# Antibody substitutions at a helical surface of adenosylmethionine decarboxylase

The antibody Fv studied here covers a largely helical surface of adenosylmethionine decarboxylase, where nonpolar side chains lie beside acidic and basic ones. All structures are modeled, so every effect on binding is a prediction rather than a measurement.

Target: MRKVVGYHMVIELQGSPLFKSRAEDILDSLMEISKKAGLSIVGGLKHQFHPEGATAIVLLKESHISIHTWPEHDYAALDIFTCGKKSKEKSERVLELVKETFRPKHVEIHMSRTRGPSKNI

Starting design: VH: QVQLVQSGAEVKKPGASVKLSCKASGYDFTLNFLHWVRQAPGQSLEWLGWILPSLNFAQYSQKFQDRVTITRDTSARTSYMELSSLRSGDTAVYFCARENTGKGRRALDYWGKGTLVTVSS VL: DIQMTQSPDSLAVSLGERATINCKSSQSLYSDVLNKNLLAWYQQKPGQPPKVLIYWAYKRASGVPDRFSASGSGTDFTLTISSLQAADVAVYYCHQGDDYPYTFGQGTKVEIK

H: and L: mark the heavy and light chains, each numbered sequentially; unprefixed residues belong to the target. Initially, CDR-H2 rests against Pro17, Leu18 and Phe102, CDR-H3 meets Glu100 and Arg103, and the light chain reaches Arg103, Lys105 and Val107. Each mutant is compared with the best so far, the working design.

## Mutant 1

Changing H:Glu99 to Trp, H:Arg106 to Trp and L:Asp99 to His is predicted to destabilize the complex severely. The old acids formed salt bridges with Arg103 and Lys105. Losing both while adding two bulky rings may explain why no reliable pose emerges.

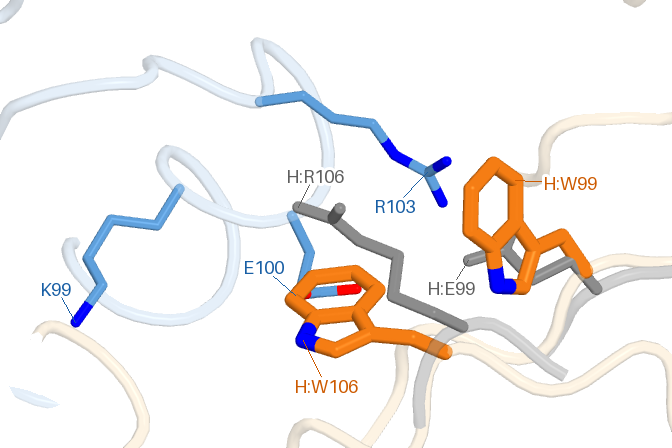
H:Glu99 to Trp and H:Arg106 to Trp, overlaid on the earlier pose near Glu100 and Arg103, with old side chains gray, new ones orange and target residues blue. Only one of the repeated predictions is pictured each time, with dashes for its possible hydrogen bonds; the text follows the consensus of the predictions, so the two can differ.

## Mutant 2

Predicted binding is essentially unchanged by L:Leu34 to Arg, L:Asp98 to Leu and L:Tyr102 to Asn. The arginine pairs with Glu96 and Glu100, though it approaches the like-charged Lys99. Hydrogen bonds from L:Asp98 to Lys105 and L:Tyr102 to Arg103 vanish, perhaps offsetting the gain. The starting design stays.

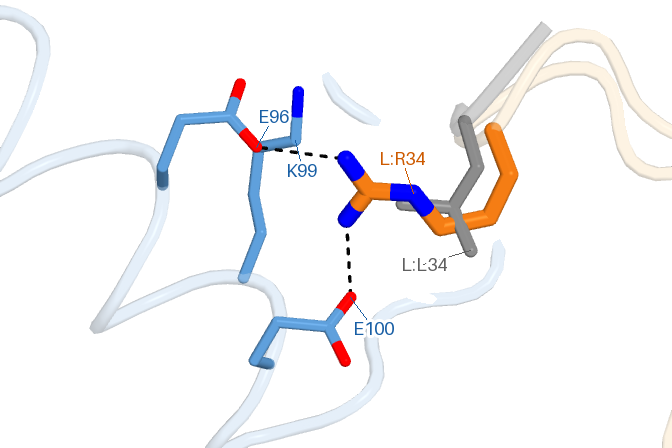
L:Leu34 to Arg beside Glu96, Lys99 and Glu100.

## Mutant 3

With H:Leu55 to Met, H:Gly102 to Asp and L:Asp99 to Lys, the mutant scores level with the working design and is not kept. Methionine preserves packing on Leu18, Ile26 and Phe102. The new aspartate bridges to Lys36 but sits near Glu100, while the light chain loses its Lys105 salt bridge.

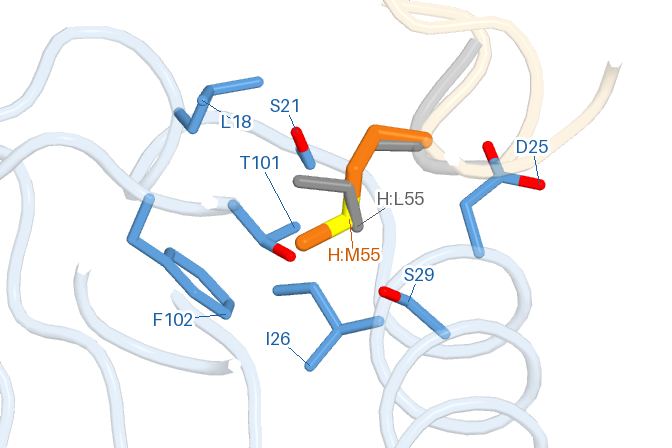
H:Leu55 to Met among Leu18, Ile26, Ser29 and Phe102.

## Mutant 4

Together, H:Leu31 to Phe, H:Phe33 to Tyr and H:Thr101 to Ile are predicted to boost binding greatly, and all are carried forward. The tyrosine keeps the ring contact with Arg103 and adds a hydrogen bond to the Thr101 backbone, while the CDR-H3 backbone gains bonds to Glu100. These polar anchors are plausible contributors, since H:Phe31 packs only on Glu32 and H:Ile101 merely grazes the target.

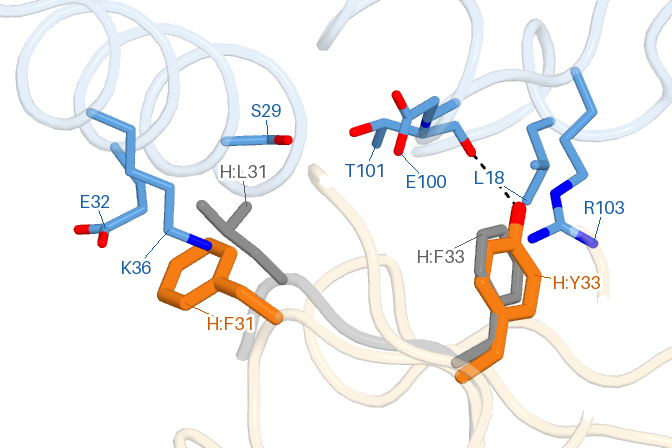
H:Leu31 to Phe and H:Phe33 to Tyr near Glu32, Thr101 and Arg103.

## Mutant 5

Substituting H:Leu55 to Arg, H:Phe57 to Val and H:Gly102 to Ala is expected to reduce affinity. The arginine hydrogen-bonds to Ser29 and Thr101 but gives up Ile26 and brings charge against nonpolar residues. CDR-H3 also loses its backbone bonds to Arg93 and Glu100, another possible cost.

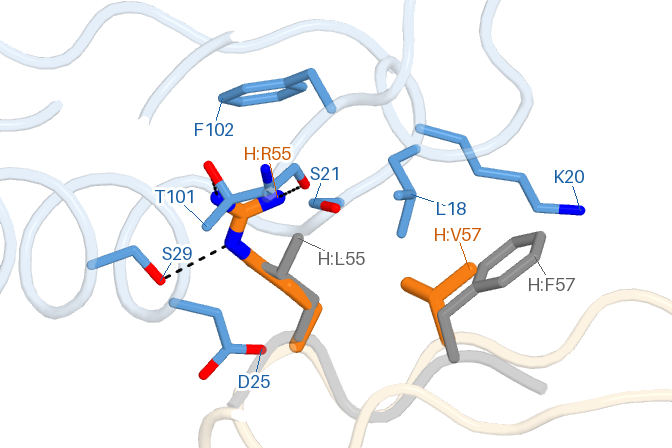
H:Leu55 to Arg and H:Phe57 to Val around Leu18, Ser21 and Thr101.

## Mutant 6

The combination of H:Leu55 to Val, H:Ile101 to Val and L:Asp98 to Gln scores far below the working design. The shorter H:Val55 retains Leu18 and Asp25 but no longer reaches Ser21, Ile26 or Phe102, suggesting an underfilled site. The CDR-H3 backbone bonds to Glu100 also disappear.

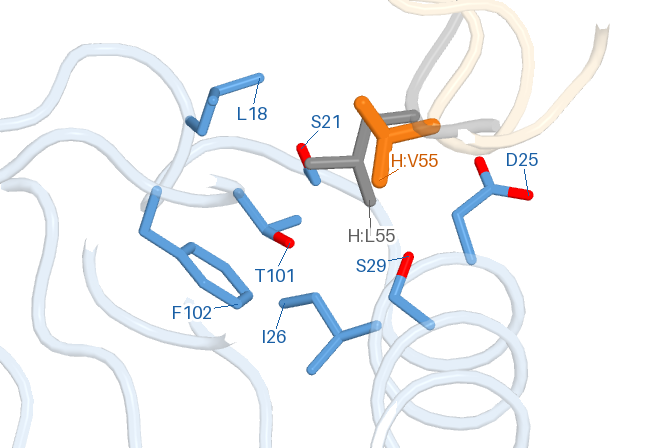
H:Leu55 to Val facing Leu18, Asp25, Ile26 and Phe102.

## Mutant 7

Changing H:Phe57 to Trp, H:Lys103 to Phe and L:Tyr100 to Arg is predicted to diminish binding. Tryptophan extends the Pro17 and Leu18 packing to Lys20, and H:Phe103 keeps the backbone bond to Glu100. The likelier cost is the lost hydrogen bond from L:Tyr100 to Arg103, whose charge would disfavor another arginine.

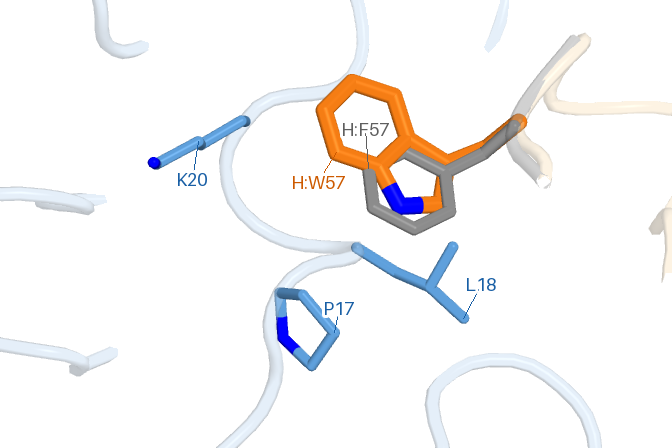
H:Phe57 to Trp against Pro17, Leu18 and Lys20.

## Mutant 8

A predicted stabilization of the complex follows H:Phe57 to Val, H:Gly102 to Glu and L:Asp98 to Asn, which join the working design. Valine trades Pro17 for Lys20 and Ser21, and neighboring H:Trp50 and H:Leu52 gain Pro17 and Leu18, respectively, suggesting that CDR-H2 settles closer. The other new residues make no lasting contact. However, H:Val57 also appears in mutant 5, so it guarantees no gain.

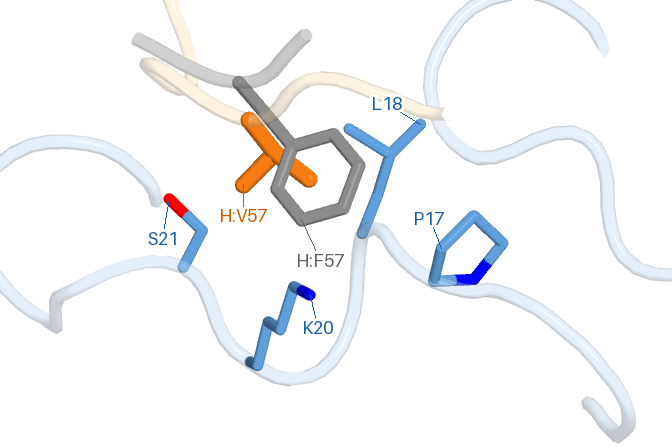
H:Phe57 to Val beside Pro17, Leu18, Lys20 and Ser21.

## Mutant 9

Affinity is expected to fall sharply with H:Tyr33 to Arg, H:Gly104 to Asn and L:Val33 to Thr. H:Arg33 still bonds to the target backbone but places a positive charge against Arg103, a probable repulsion. Asparagine exchanges a backbone bond to Glu100 for a hydrogen bond to Glu96, and threonine loses packing on His106 and Val107.

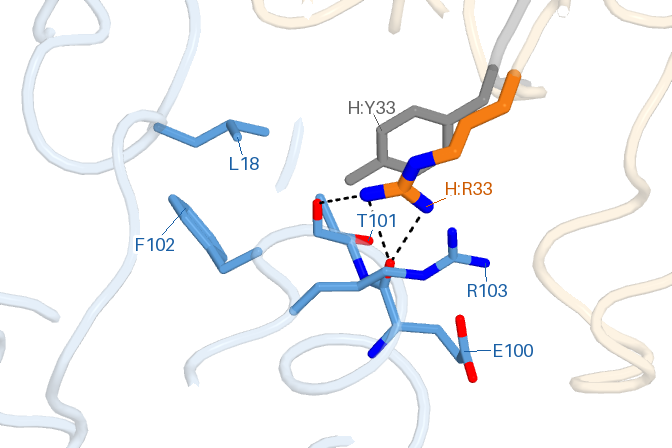
H:Tyr33 to Arg near Glu100, Thr101 and Arg103.

## Mutant 10

Introducing H:Phe31 to Met, H:Tyr33 to Trp and H:Leu52 to Phe is predicted to destabilize the complex greatly. Methionine touches more of the helix around Glu32, but tryptophan bonds to the backbone of Glu100 instead of Thr101, and H:Phe52 loses Leu18. Two enlarged rings may crowd this region.

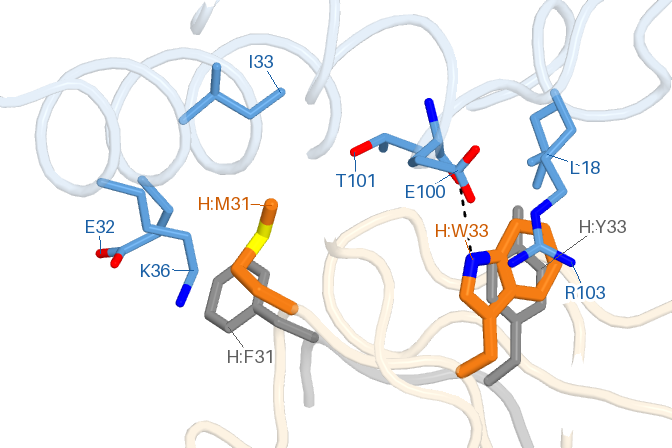
H:Tyr33 to Trp and H:Phe31 to Met near Glu32, Glu100 and Arg103.

## Mutant 11

The mutant bearing H:Phe31 to Leu, L:Leu34 to Pro and L:Tyr102 to Val scores below the working design. Leucine still packs on Glu32 and adds Lys36, but valine cannot hydrogen-bond to Arg103. Proline may distort CDR-L1, as adjacent L:Val33 loses its backbone bond to Lys99 and its packing on His106.

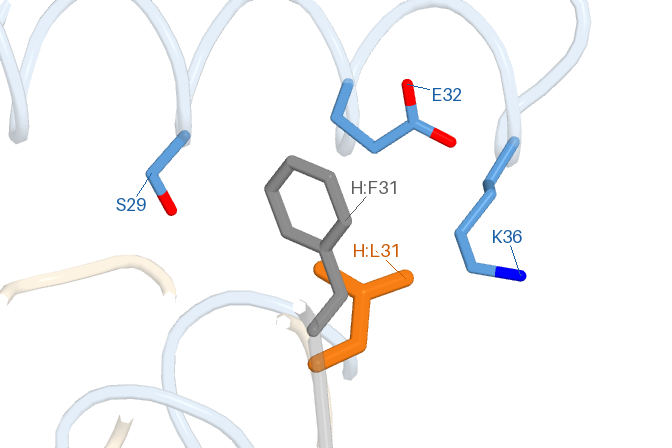
H:Phe31 to Leu beside Ser29, Glu32 and Lys36.

## Mutant 12

Combining H:Phe31 to Ala, H:Tyr33 to Trp and H:Leu52 to Phe is predicted to diminish binding drastically. The model cannot place the antibody with confidence. Mutant 10 shares the two enlarged rings, which casts suspicion on that pair without separating its members.

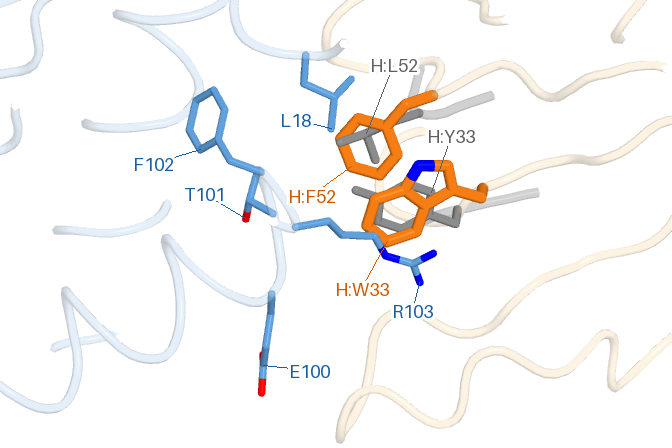
H:Tyr33 to Trp and H:Leu52 to Phe near Leu18, Thr101 and Arg103.

## Mutant 13

A large loss of affinity is expected from H:Leu52 to Asn, H:Val57 to Phe and H:Gly104 to Arg. No dependable pose is found, so contacts cannot explain it. A polar asparagine may poorly replace the leucine that packed on Leu18 and Thr101.

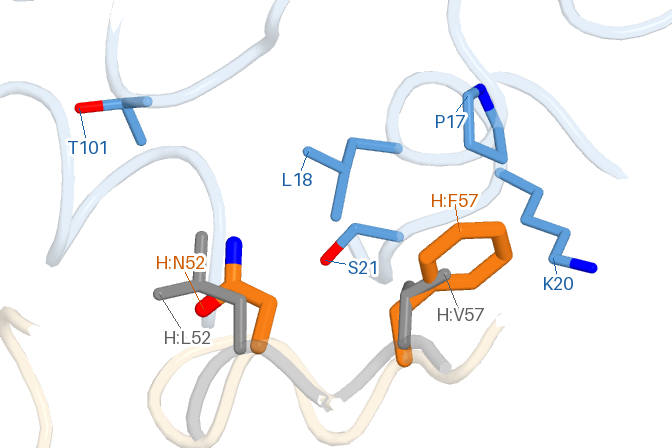
H:Val57 to Phe and H:Leu52 to Asn, overlaid on the earlier pose near Pro17, Leu18 and Thr101.

## Mutant 14

The substitutions H:Glu99 to Asp, H:Gly104 to Leu and L:Leu34 to Met are expected to enhance affinity and are adopted. Aspartate preserves the Arg103 salt bridge, although it lies near Glu100. Leucine replaces a backbone bond with packing on Glu96 and Glu100, and H:Arg106 gains a salt bridge to Glu100. Methionine scarcely reaches the target, so CDR-H3 seems the likelier source of improvement.

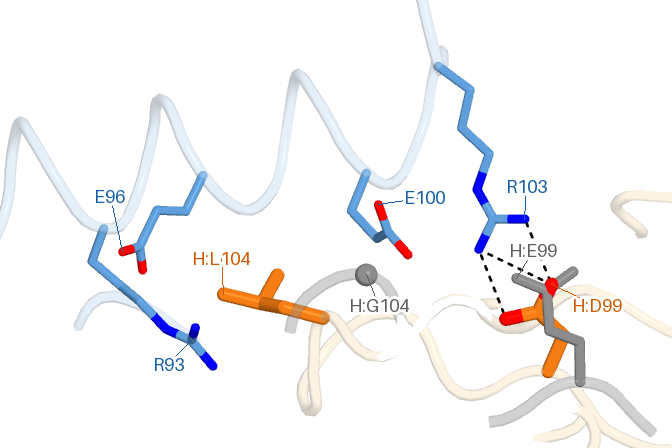
H:Gly104 to Leu and H:Glu99 to Asp near Glu96, Glu100 and Arg103.

## Mutant 15

With H:Tyr33 to Phe, H:Leu55 to Ile and H:Asn56 to Ser, the mutant scores far below the working design. Removing the hydroxyl eliminates the bond to the Thr101 backbone. Isoleucine keeps only Asp25 of leucine's partners, and H:Leu52 loses its packing too. As with H:Val55, branching near the backbone may fit poorly here.

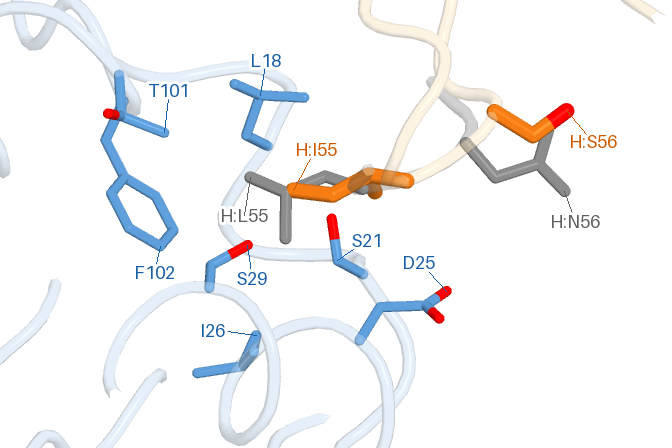
H:Leu55 to Ile and H:Asn56 to Ser near Leu18, Asp25 and Phe102.

## What the target asks of a binder

The best design is mutant 14, which accumulates the substitutions of mutants 4, 8 and 14. It scores far above the start, with a confidently modeled interface.

Final design: VH: QVQLVQSGAEVKKPGASVKLSCKASGYDFTFNYLHWVRQAPGQSLEWLGWILPSLNVAQYSQKFQDRVTITRDTSARTSYMELSSLRSGDTAVYFCARDNIEKLRRALDYWGKGTLVTVSS VL: DIQMTQSPDSLAVSLGERATINCKSSQSLYSDVMNKNLLAWYQQKPGQPPKVLIYWAYKRASGVPDRFSASGSGTDFTLTISSLQAADVAVYYCHQGNDYPYTFGQGTKVEIK

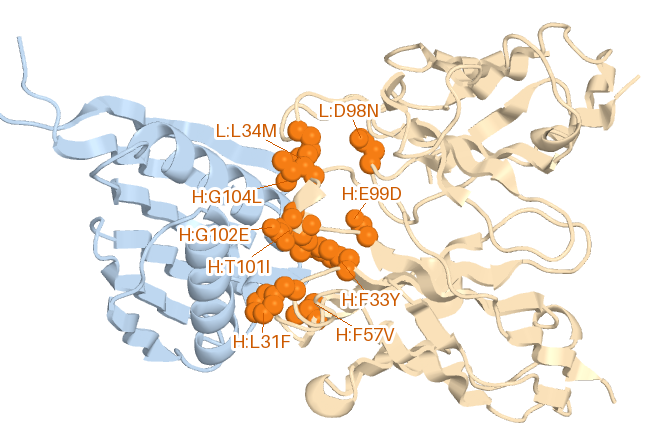
The final complex, with the target pale blue, the binder pale orange and side chains differing from the start as orange spheres.

Because substitutions come in groups, individual preferences remain inferences. The predictions favor nonpolar CDR-H2 side chains over Pro17, Leu18, Ile26 and Phe102: H:Trp50, H:Leu52, H:Val57 and H:Leu55, where methionine also seems tolerated. They favor H:Tyr33, whose ring meets Arg103 while its hydroxyl bonds to the Thr101 backbone, with H:Phe31 against Glu32.

In CDR-H3, the favored arrangement has an acid at H:99 for Arg103, H:Glu102 for Lys36, H:Arg106 for Glu100, and H:Leu104 lying across Glu96 and Glu100. L:Val33 supplies nonpolar packing on His106 and Val107.

The predictions discourage valine, isoleucine or arginine at H:55, added positive charge beside Arg103, paired larger rings at H:33 and H:52, and proline at L:34.